# Replacements in a nanobody against a fungal CENP-V/GFA domain protein

Target, a CENP-V/GFA domain-containing protein from leotiomyceta: MEGTCLCGAVTVTINDSELFSRPRGHLCHCLNCRKTASSAFGSNLAIESEKVTIKGAENMNVYADYDTTSGKCVRRHFCKTCGNPIQSIAEAYPGKTILKMGIFEKVMTPEWESFVKDRHPWISGLEGAVQFKAESGGEKV

Starting nanobody: QVQLVESGGALVQPGGSLRLSCAASGFIYRALLARWYRQAPGKEREWVAGMLVILDSTSYEDSVKGRFTISRDDARNTVYLQMNSLKPEDTAVYYCNVYEGRDYWGQGTQVTVSS

Structure prediction before any mutation:
Amino acid sequence: MEGTCLCGAVTVTINDSELFSRPRGHLCHCLNCRKTASSAFGSNLAIESEKVTIKGAENMNVYADYDTTSGKCVRRHFCKTCGNPIQSIAEAYPGKTILKMGIFEKVMTPEWESFVKDRHPWISGLEGAVQFKAESGGEKV
Amino acid sequence: QVQLVESGGALVQPGGSLRLSCAASGFIYRALLARWYRQAPGKEREWVAGMLVILDSTSYEDSVKGRFTISRDDARNTVYLQMNSLKPEDTAVYYCNVYEGRDYWGQGTQVTVSS
């Protein structure tokens, strides 16, 4: 599956034959994900970095974000021309990429939501998705 | 259909270590969550440790944090709980859990820490 940033300078290919049978999509309600997405929440895919191919990577800038719960860096990649968020690479998750799903026409049903303590009260929890109070994999509500 | 079999429970002295194993018949890497629970006599089952599988993101109950480590080995299709600095209050039946659309449970393995 392929996605492109708004201006077309960055193209992301997901090379995973199980992409829709094991979707690994999630929503994040933390403030930093809202800012990154410029949205009420972030829409993400967690995936092994080796399954992701990026064309036009030289057209991305990187913001090193240390404002995290763990204090570990999250490197937020975005297109330097159109500003489209592309991916986040976290020190906390070696070998993994968090893709920003807004660049894809098709988005799988999310399997979990993180930082639901920060979810806007007018947004309901997604039925069937695991609800984490904060970090993915942490305390459930 | 995932079948889980725990092993490695034993009688140990305080300050000792144990490694619990949870062998799965299904593929652990496909699961959303892999977790360990425990149940002491006369108590409700309580969560001990968990992993969000795709991220290898781990979390722990406060009383075991720094002493217990959850891990997995995809080649052996096994989840582990390394337990160090064991205390009498860690005495319980330990249960493996895997979530993939629903919960799958093992039969448990007994850990006894005798002071």

The site combined target strand residues, including Ala46, Lys96 and Trp112, with loops bearing Arg22, Tyr93 and the stretch from Val130 to Lys140. The nanobody met it mainly through its binding loops CDR1 and CDR2. Numbering is sequential along each chain, and residues belong to the binder unless marked as the target's.

Nothing was measured in a laboratory: every structure and outcome was computed. Each step began from the current lead, the best design up to that point.

## Step 1: p.Leu32Gln, p.Arg35Asn, p.Leu52Pro, p.Leu55Ile

Swapping in these replacements gave a much weaker predicted binder, with no reliable placement on the target. Leu32 (CDR1) and Leu52 (CDR2) had both rested against target Trp112. A polar amide and a rigid proline may have suited that aromatic surface poorly, though no single replacement could be blamed.

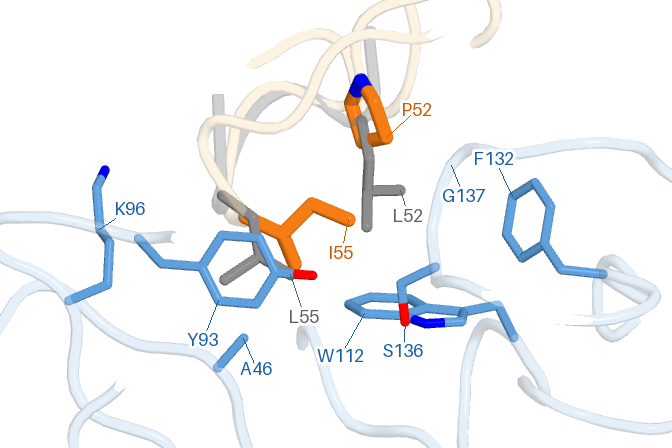
p.Leu55Ile and p.Leu52Pro overlaid on the earlier pose near target Tyr93 and Trp112, with old side chains gray, new ones orange and target residues blue. The close-ups each come from a single predicted structure, whose polar contacts are dashed; a bond that most other predictions lack is treated as absent in the text.

## Step 2: p.Arg30Asn, p.Ile54Val

This variant's predicted affinity decreased sharply. In CDR1, Asn30 gave up arginine's salt bridge to target Glu18 and hydrogen-bonded to target Arg22 through a backbone contact. In CDR2, the shorter Val54 no longer reached target Ala46. Either loss might have mattered, and the starting design remained the lead.

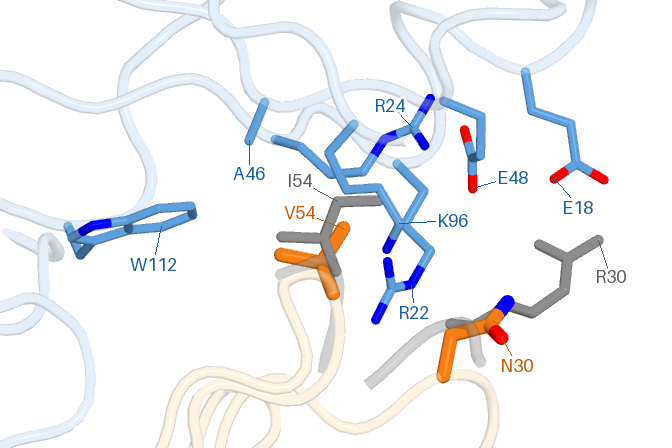
p.Ile54Val and p.Arg30Asn with target Glu18, Arg22, Ala46 and Trp112.

## Step 3: p.Leu33Ile, p.Arg35Ile, p.Leu52Ile, p.Leu55Lys

On this prediction, the set made binding far weaker, and the model found no trustworthy arrangement. Leu33 had touched target Phe132, while Leu55 had nestled among target Ala46, Tyr93 and Lys96. Lysine there may have been repelled by target Lys96.

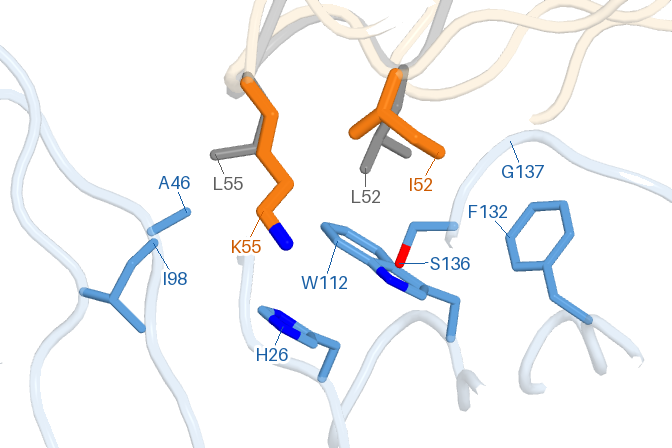
p.Leu55Lys and p.Leu52Ile with target Ala46, Ile98 and Trp112.

## Step 4: p.Arg30Asn, p.Ser57Ala

With this pair, the binder was predicted to bind more readily, and it became the current lead. Asn30 only grazed the target loop around Arg22. Ala57 (CDR2) traded serine's hydrogen bond to the backbone of target Ser136 for nonpolar contact with target Tyr93. Since Asn30 had also appeared in step 2, its partner replacement seemed to matter.

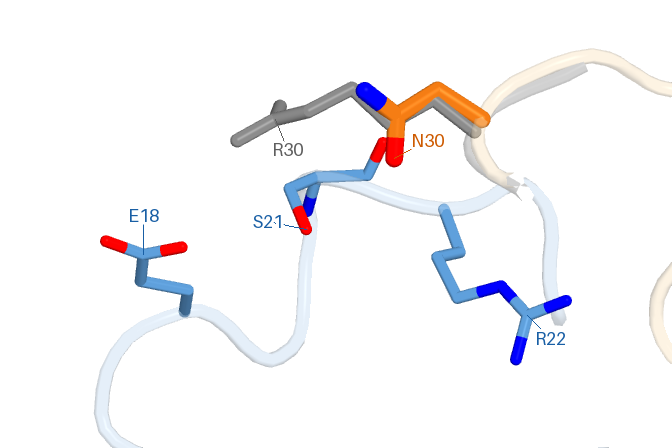
p.Arg30Asn with target Glu18, Ser21 and Arg22.

## Step 5: p.Leu33Thr, p.Leu52Trp, p.Ser59Gln, p.Tyr99Ser

After these replacements, the complex was expected to form far less readily, and its geometry was uncertain. Leu52 had fitted among target Trp112, Phe132, Ser136 and Gly137, where tryptophan may have been too bulky. The set also removed the CDR3 Tyr99 ring that had lain against target Val130.

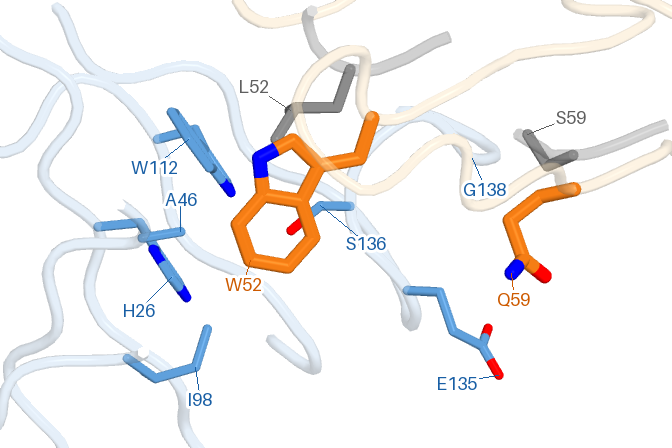
p.Leu52Trp and p.Ser59Gln with target Trp112, Glu135 and Ser136.

## Step 6: p.Asn30Arg, p.Asp56Leu

Next to the current lead, this variant was predicted to bind much worse. Arg30 regained its salt bridge to target Glu18 but sat near the like-charged target Arg22, against which Tyr29 stopped packing. Leu56 (CDR2) lost aspartate's salt bridge to target Lys96 and found no lasting substitute.

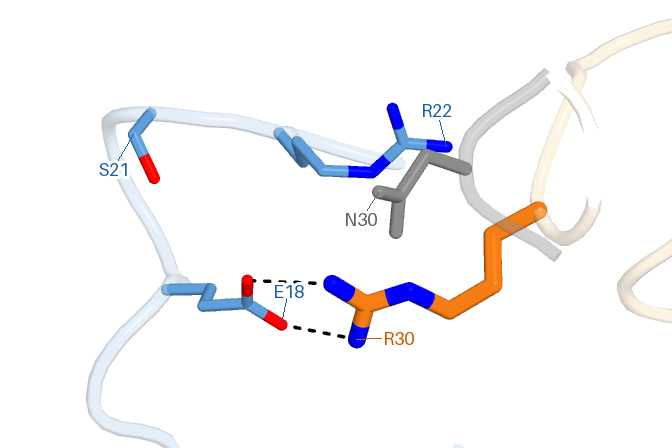
p.Asn30Arg with target Glu18, Ser21 and Arg22.

## Step 7: p.Leu33Thr

Swapping in threonine produced a stronger predicted binder, which became the lead. Thr33 still touched target Phe132. Nearby, Arg35 gained a hydrogen bond to the backbone of target Gly138 and contact with target Lys140, while framework Trp47 met target Gly138.

The smaller side chain may have let this target loop settle closer, outweighing the loss of Ile54's contact with target Trp112 and Ser59's bond to target Gly137. Its presence in step 5 showed how a group can mask a useful replacement.

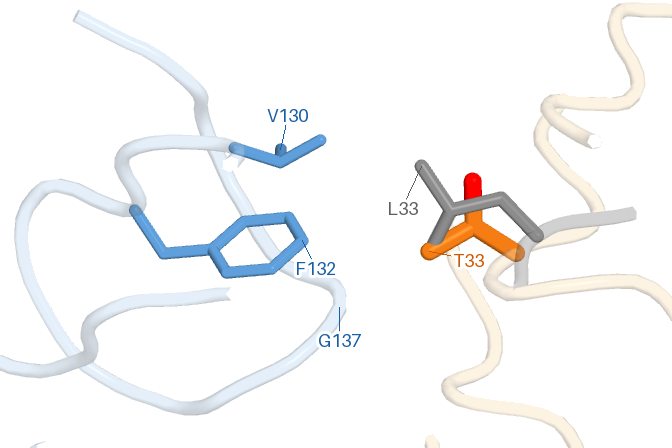
p.Leu33Thr with target Val130, Phe132 and Gly137.

## Step 8: p.Thr33Asp, p.Ile54Val, p.Glu100Ile, p.Gly101Lys

This variant's predicted affinity increased, and all four replacements were carried forward. Asp33 exchanged contact with target Phe132 for a salt bridge to target Lys140, while Leu32 picked up target Phe132 and Glu111. Ser59 gained a hydrogen bond to target Glu135.

Val54 lost target Ala46 but kept its backbone hydrogen bond to target Lys96, so the shortening seen in step 2 was acceptable in this context. CDR3 positions 100 and 101 made no persistent contact before or after. The new charge pair was a plausible, unisolated contributor.

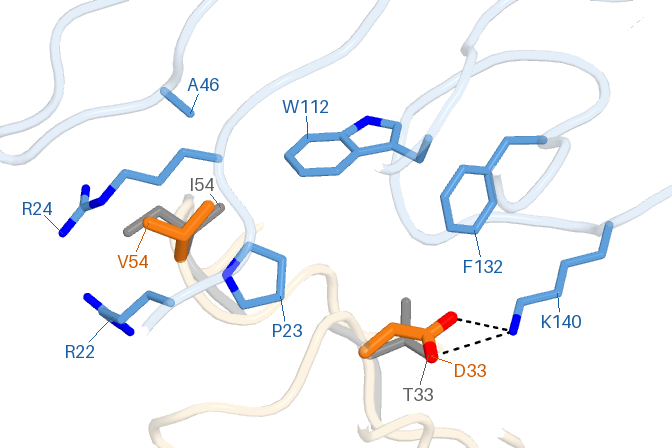
p.Ile54Val and p.Thr33Asp with target Arg22, Ala46, Phe132 and Lys140.

## Step 9: p.Leu52Gln, p.Asp56Gly

On this prediction, the pair made binding far weaker, leaving no dependable bound structure. Glutamine put a polar group where leucine had covered target Trp112 and Phe132, and glycine removed the charge paired with target Lys96. Either could have been costly.

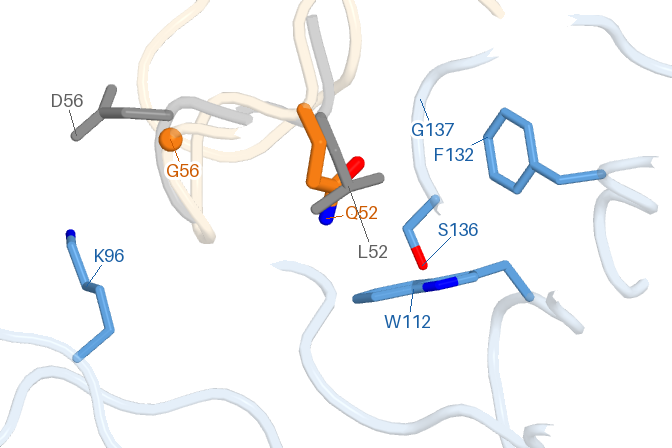
p.Leu52Gln and p.Asp56Gly overlaid on the earlier pose near target Lys96, Trp112 and Phe132.

## Step 10: p.Leu52Arg, p.Leu55Arg

With these arginines, the binder was predicted to bind much less readily and could not be placed reliably. Both leucines had occupied largely nonpolar patches, with Leu55 by then also touching target Ile98. Burying positive charges there, near target Lys96, was probably unfavorable.

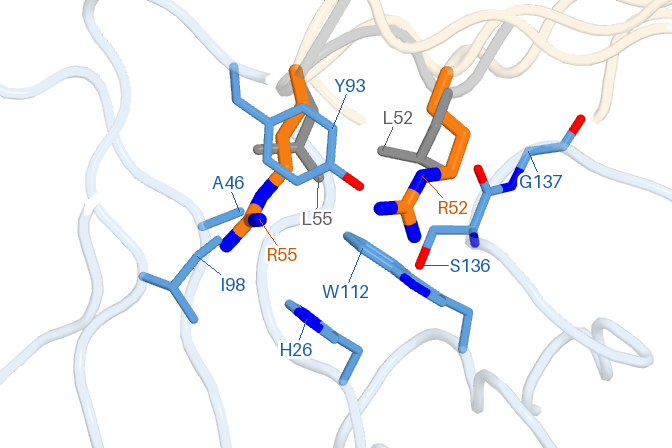
p.Leu52Arg and p.Leu55Arg overlaid on the earlier pose near target Tyr93, Ile98 and Trp112.

## Step 11: p.Ala31Arg, p.Ser59Asn

After this pair, the complex was expected to form far less readily. Asn59 (CDR2) left target Glu135 for the backbone of target Ser136. Ala31 (CDR1) had brushed target Pro23, whereas Arg31 brushed target Arg22. Tyr29 lost its hydrogen bonding and packing with that arginine, perhaps because the added charge disturbed it.

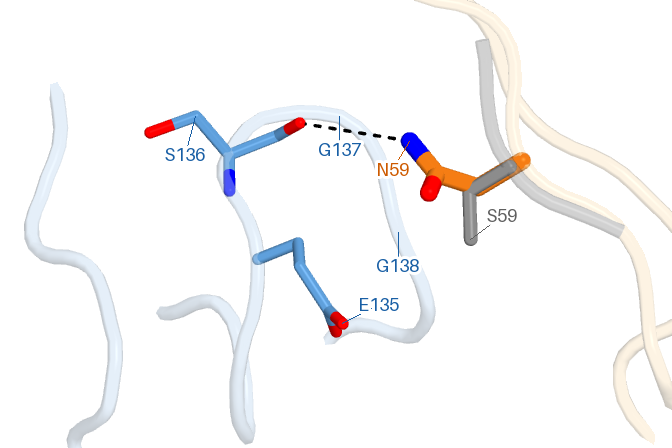
p.Ser59Asn with target Glu135, Ser136, Gly137 and Gly138.

## Step 12: p.Asn30Arg, p.Asp33Leu, p.Val54Ile, p.Leu55Phe

Next to the current lead, this variant was modelled as binding much worse. Arg30, Leu33 and Ile54 recovered their original partners, target Glu18, Phe132 and Ala46 respectively, and Phe55 kept leucine's neighbors. However, the salt bridge to target Lys140 vanished and Leu32 lost target Pro23 and Phe132, which may have outweighed the gains.

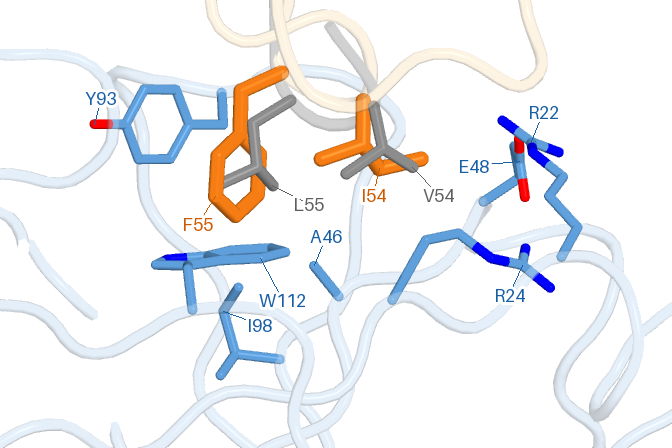
p.Val54Ile and p.Leu55Phe with target Arg24, Ala46, Tyr93 and Ile98.

## Step 13: p.Leu32Asn, p.Tyr99Gly

Swapping in these residues gave a much weaker predicted binder with no credible docking. Leu32 had spanned target Pro23, Glu111, Trp112, Val130 and Phe132, and Tyr99 had also covered target Val130. Polar asparagine and tiny glycine probably left this hydrophobic surface poorly covered.

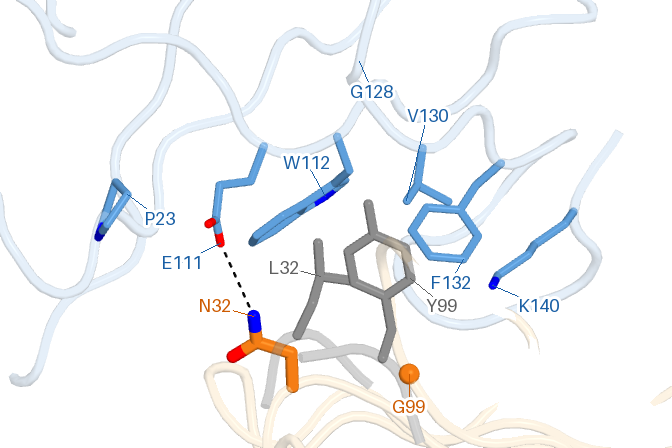
p.Leu32Asn and p.Tyr99Gly with target Trp112, Val130 and Phe132.

## Step 14: p.Leu32Phe, p.Leu52Met

This variant's predicted affinity decreased sharply, although both residues stayed hydrophobic. Met52 kept leucine's partners, but Phe32 lost target Pro23 and Glu111, and Tyr29 parted from target Arg22. Shape therefore seemed to matter as well as hydrophobicity.

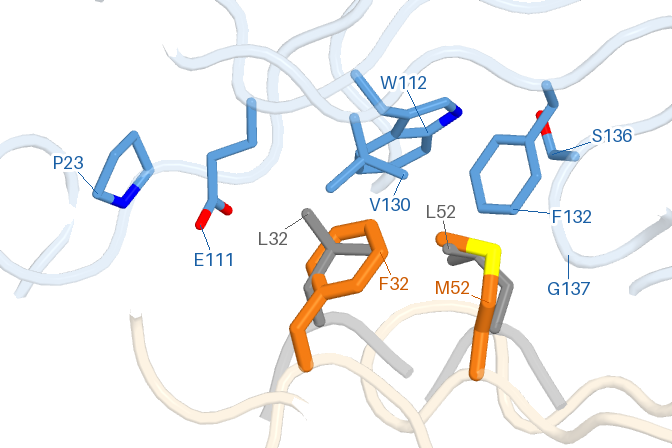
p.Leu32Phe and p.Leu52Met with target Pro23, Trp112 and Phe132.

## Step 15: p.Gly50Pro

On this prediction, proline made binding far weaker, with no convincing complex. Gly50 (CDR2) had only skimmed target Gly137, so lost contact explained little. Proline may have distorted the binder's backbone or crowded the target loop.

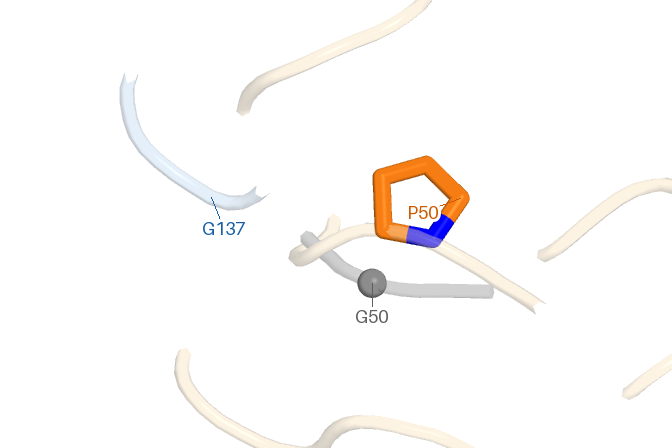
p.Gly50Pro overlaid on the earlier pose beside target Gly137.

## Step 16: p.Leu55Met

With methionine, the binder was predicted to bind about as before, and the lead was unchanged. Met55 kept target Ala46, Tyr93, Lys96 and Ile98, although Leu52 slipped off target Gly137. This patch apparently accepted another flexible, nonpolar side chain of similar size.

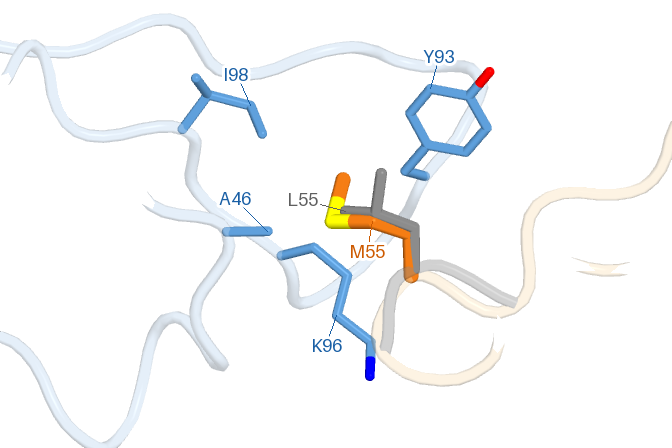
p.Leu55Met with target Ala46, Tyr93, Lys96 and Ile98.

## Step 17: p.Leu32Tyr, p.Arg35Phe, p.Leu55Phe, p.Asp56Lys

After these replacements, the complex was expected to form far less readily. The binder shifted, leaving Tyr32 and Lys56 without stable partners. Phe35 lost arginine's bond to target Gly138, Phe55 slid from target Tyr93 toward target Glu48, and Tyr29 left target Arg22. Added bulk and charge reversal opposite target Lys96 were both plausible causes.

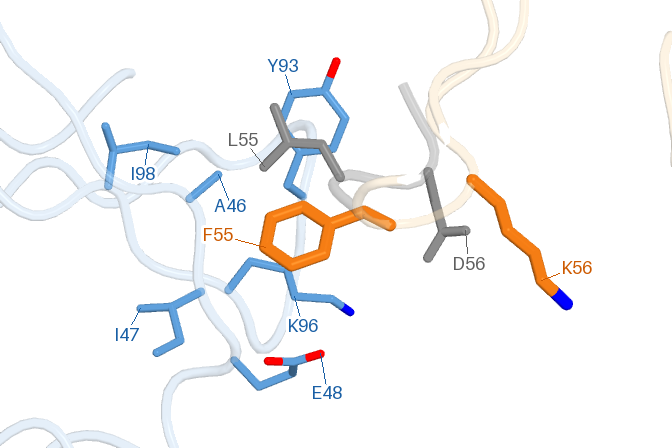
p.Leu55Phe and p.Asp56Lys with target Glu48, Tyr93 and Lys96.

## The final design

The best design came from step 8 and was predicted to bind far better than the start, with a confidently modelled interface. It carried p.Arg30Asn, p.Leu33Asp, p.Ile54Val, p.Ser57Ala, p.Glu100Ile and p.Gly101Lys.

Final nanobody: QVQLVESGGALVQPGGSLRLSCAASGFIYNALDARWYRQAPGKEREWVAGMLVVLDATSYEDSVKGRFTISRDDARNTVYLQMNSLKPEDTAVYYCNVYIKRDYWGQGTQVTVSS

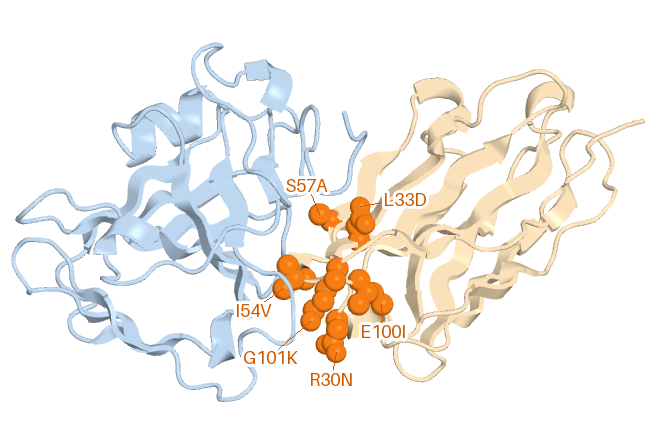
The final complex, with the target pale blue, the binder pale orange and side chains differing from the start as orange spheres.

## What this target wants

The predictions favored Leu32 and Leu52 against target Trp112 and Phe132, backed by Tyr99 on target Val130. Every variant altering these positions fared much worse, although none was tested alone. Position 55 suited leucine or methionine, beside a small Ala57 on target Tyr93.

Around this core, they favored Asp56 facing target Lys96 and a short residue at 33, either threonine or an aspartate paired with target Lys140. The best model also kept Tyr29 on target Arg22, Val54 backbone-bonded to target Lys96, Arg35 on target Gly138 and Ser59 on target Glu135.

The predictions disfavored proline at 50 and, within combined replacements, polar or bulky residues at the core leucines, removal of Asp56, and added positive charge near target Arg22 or Lys96.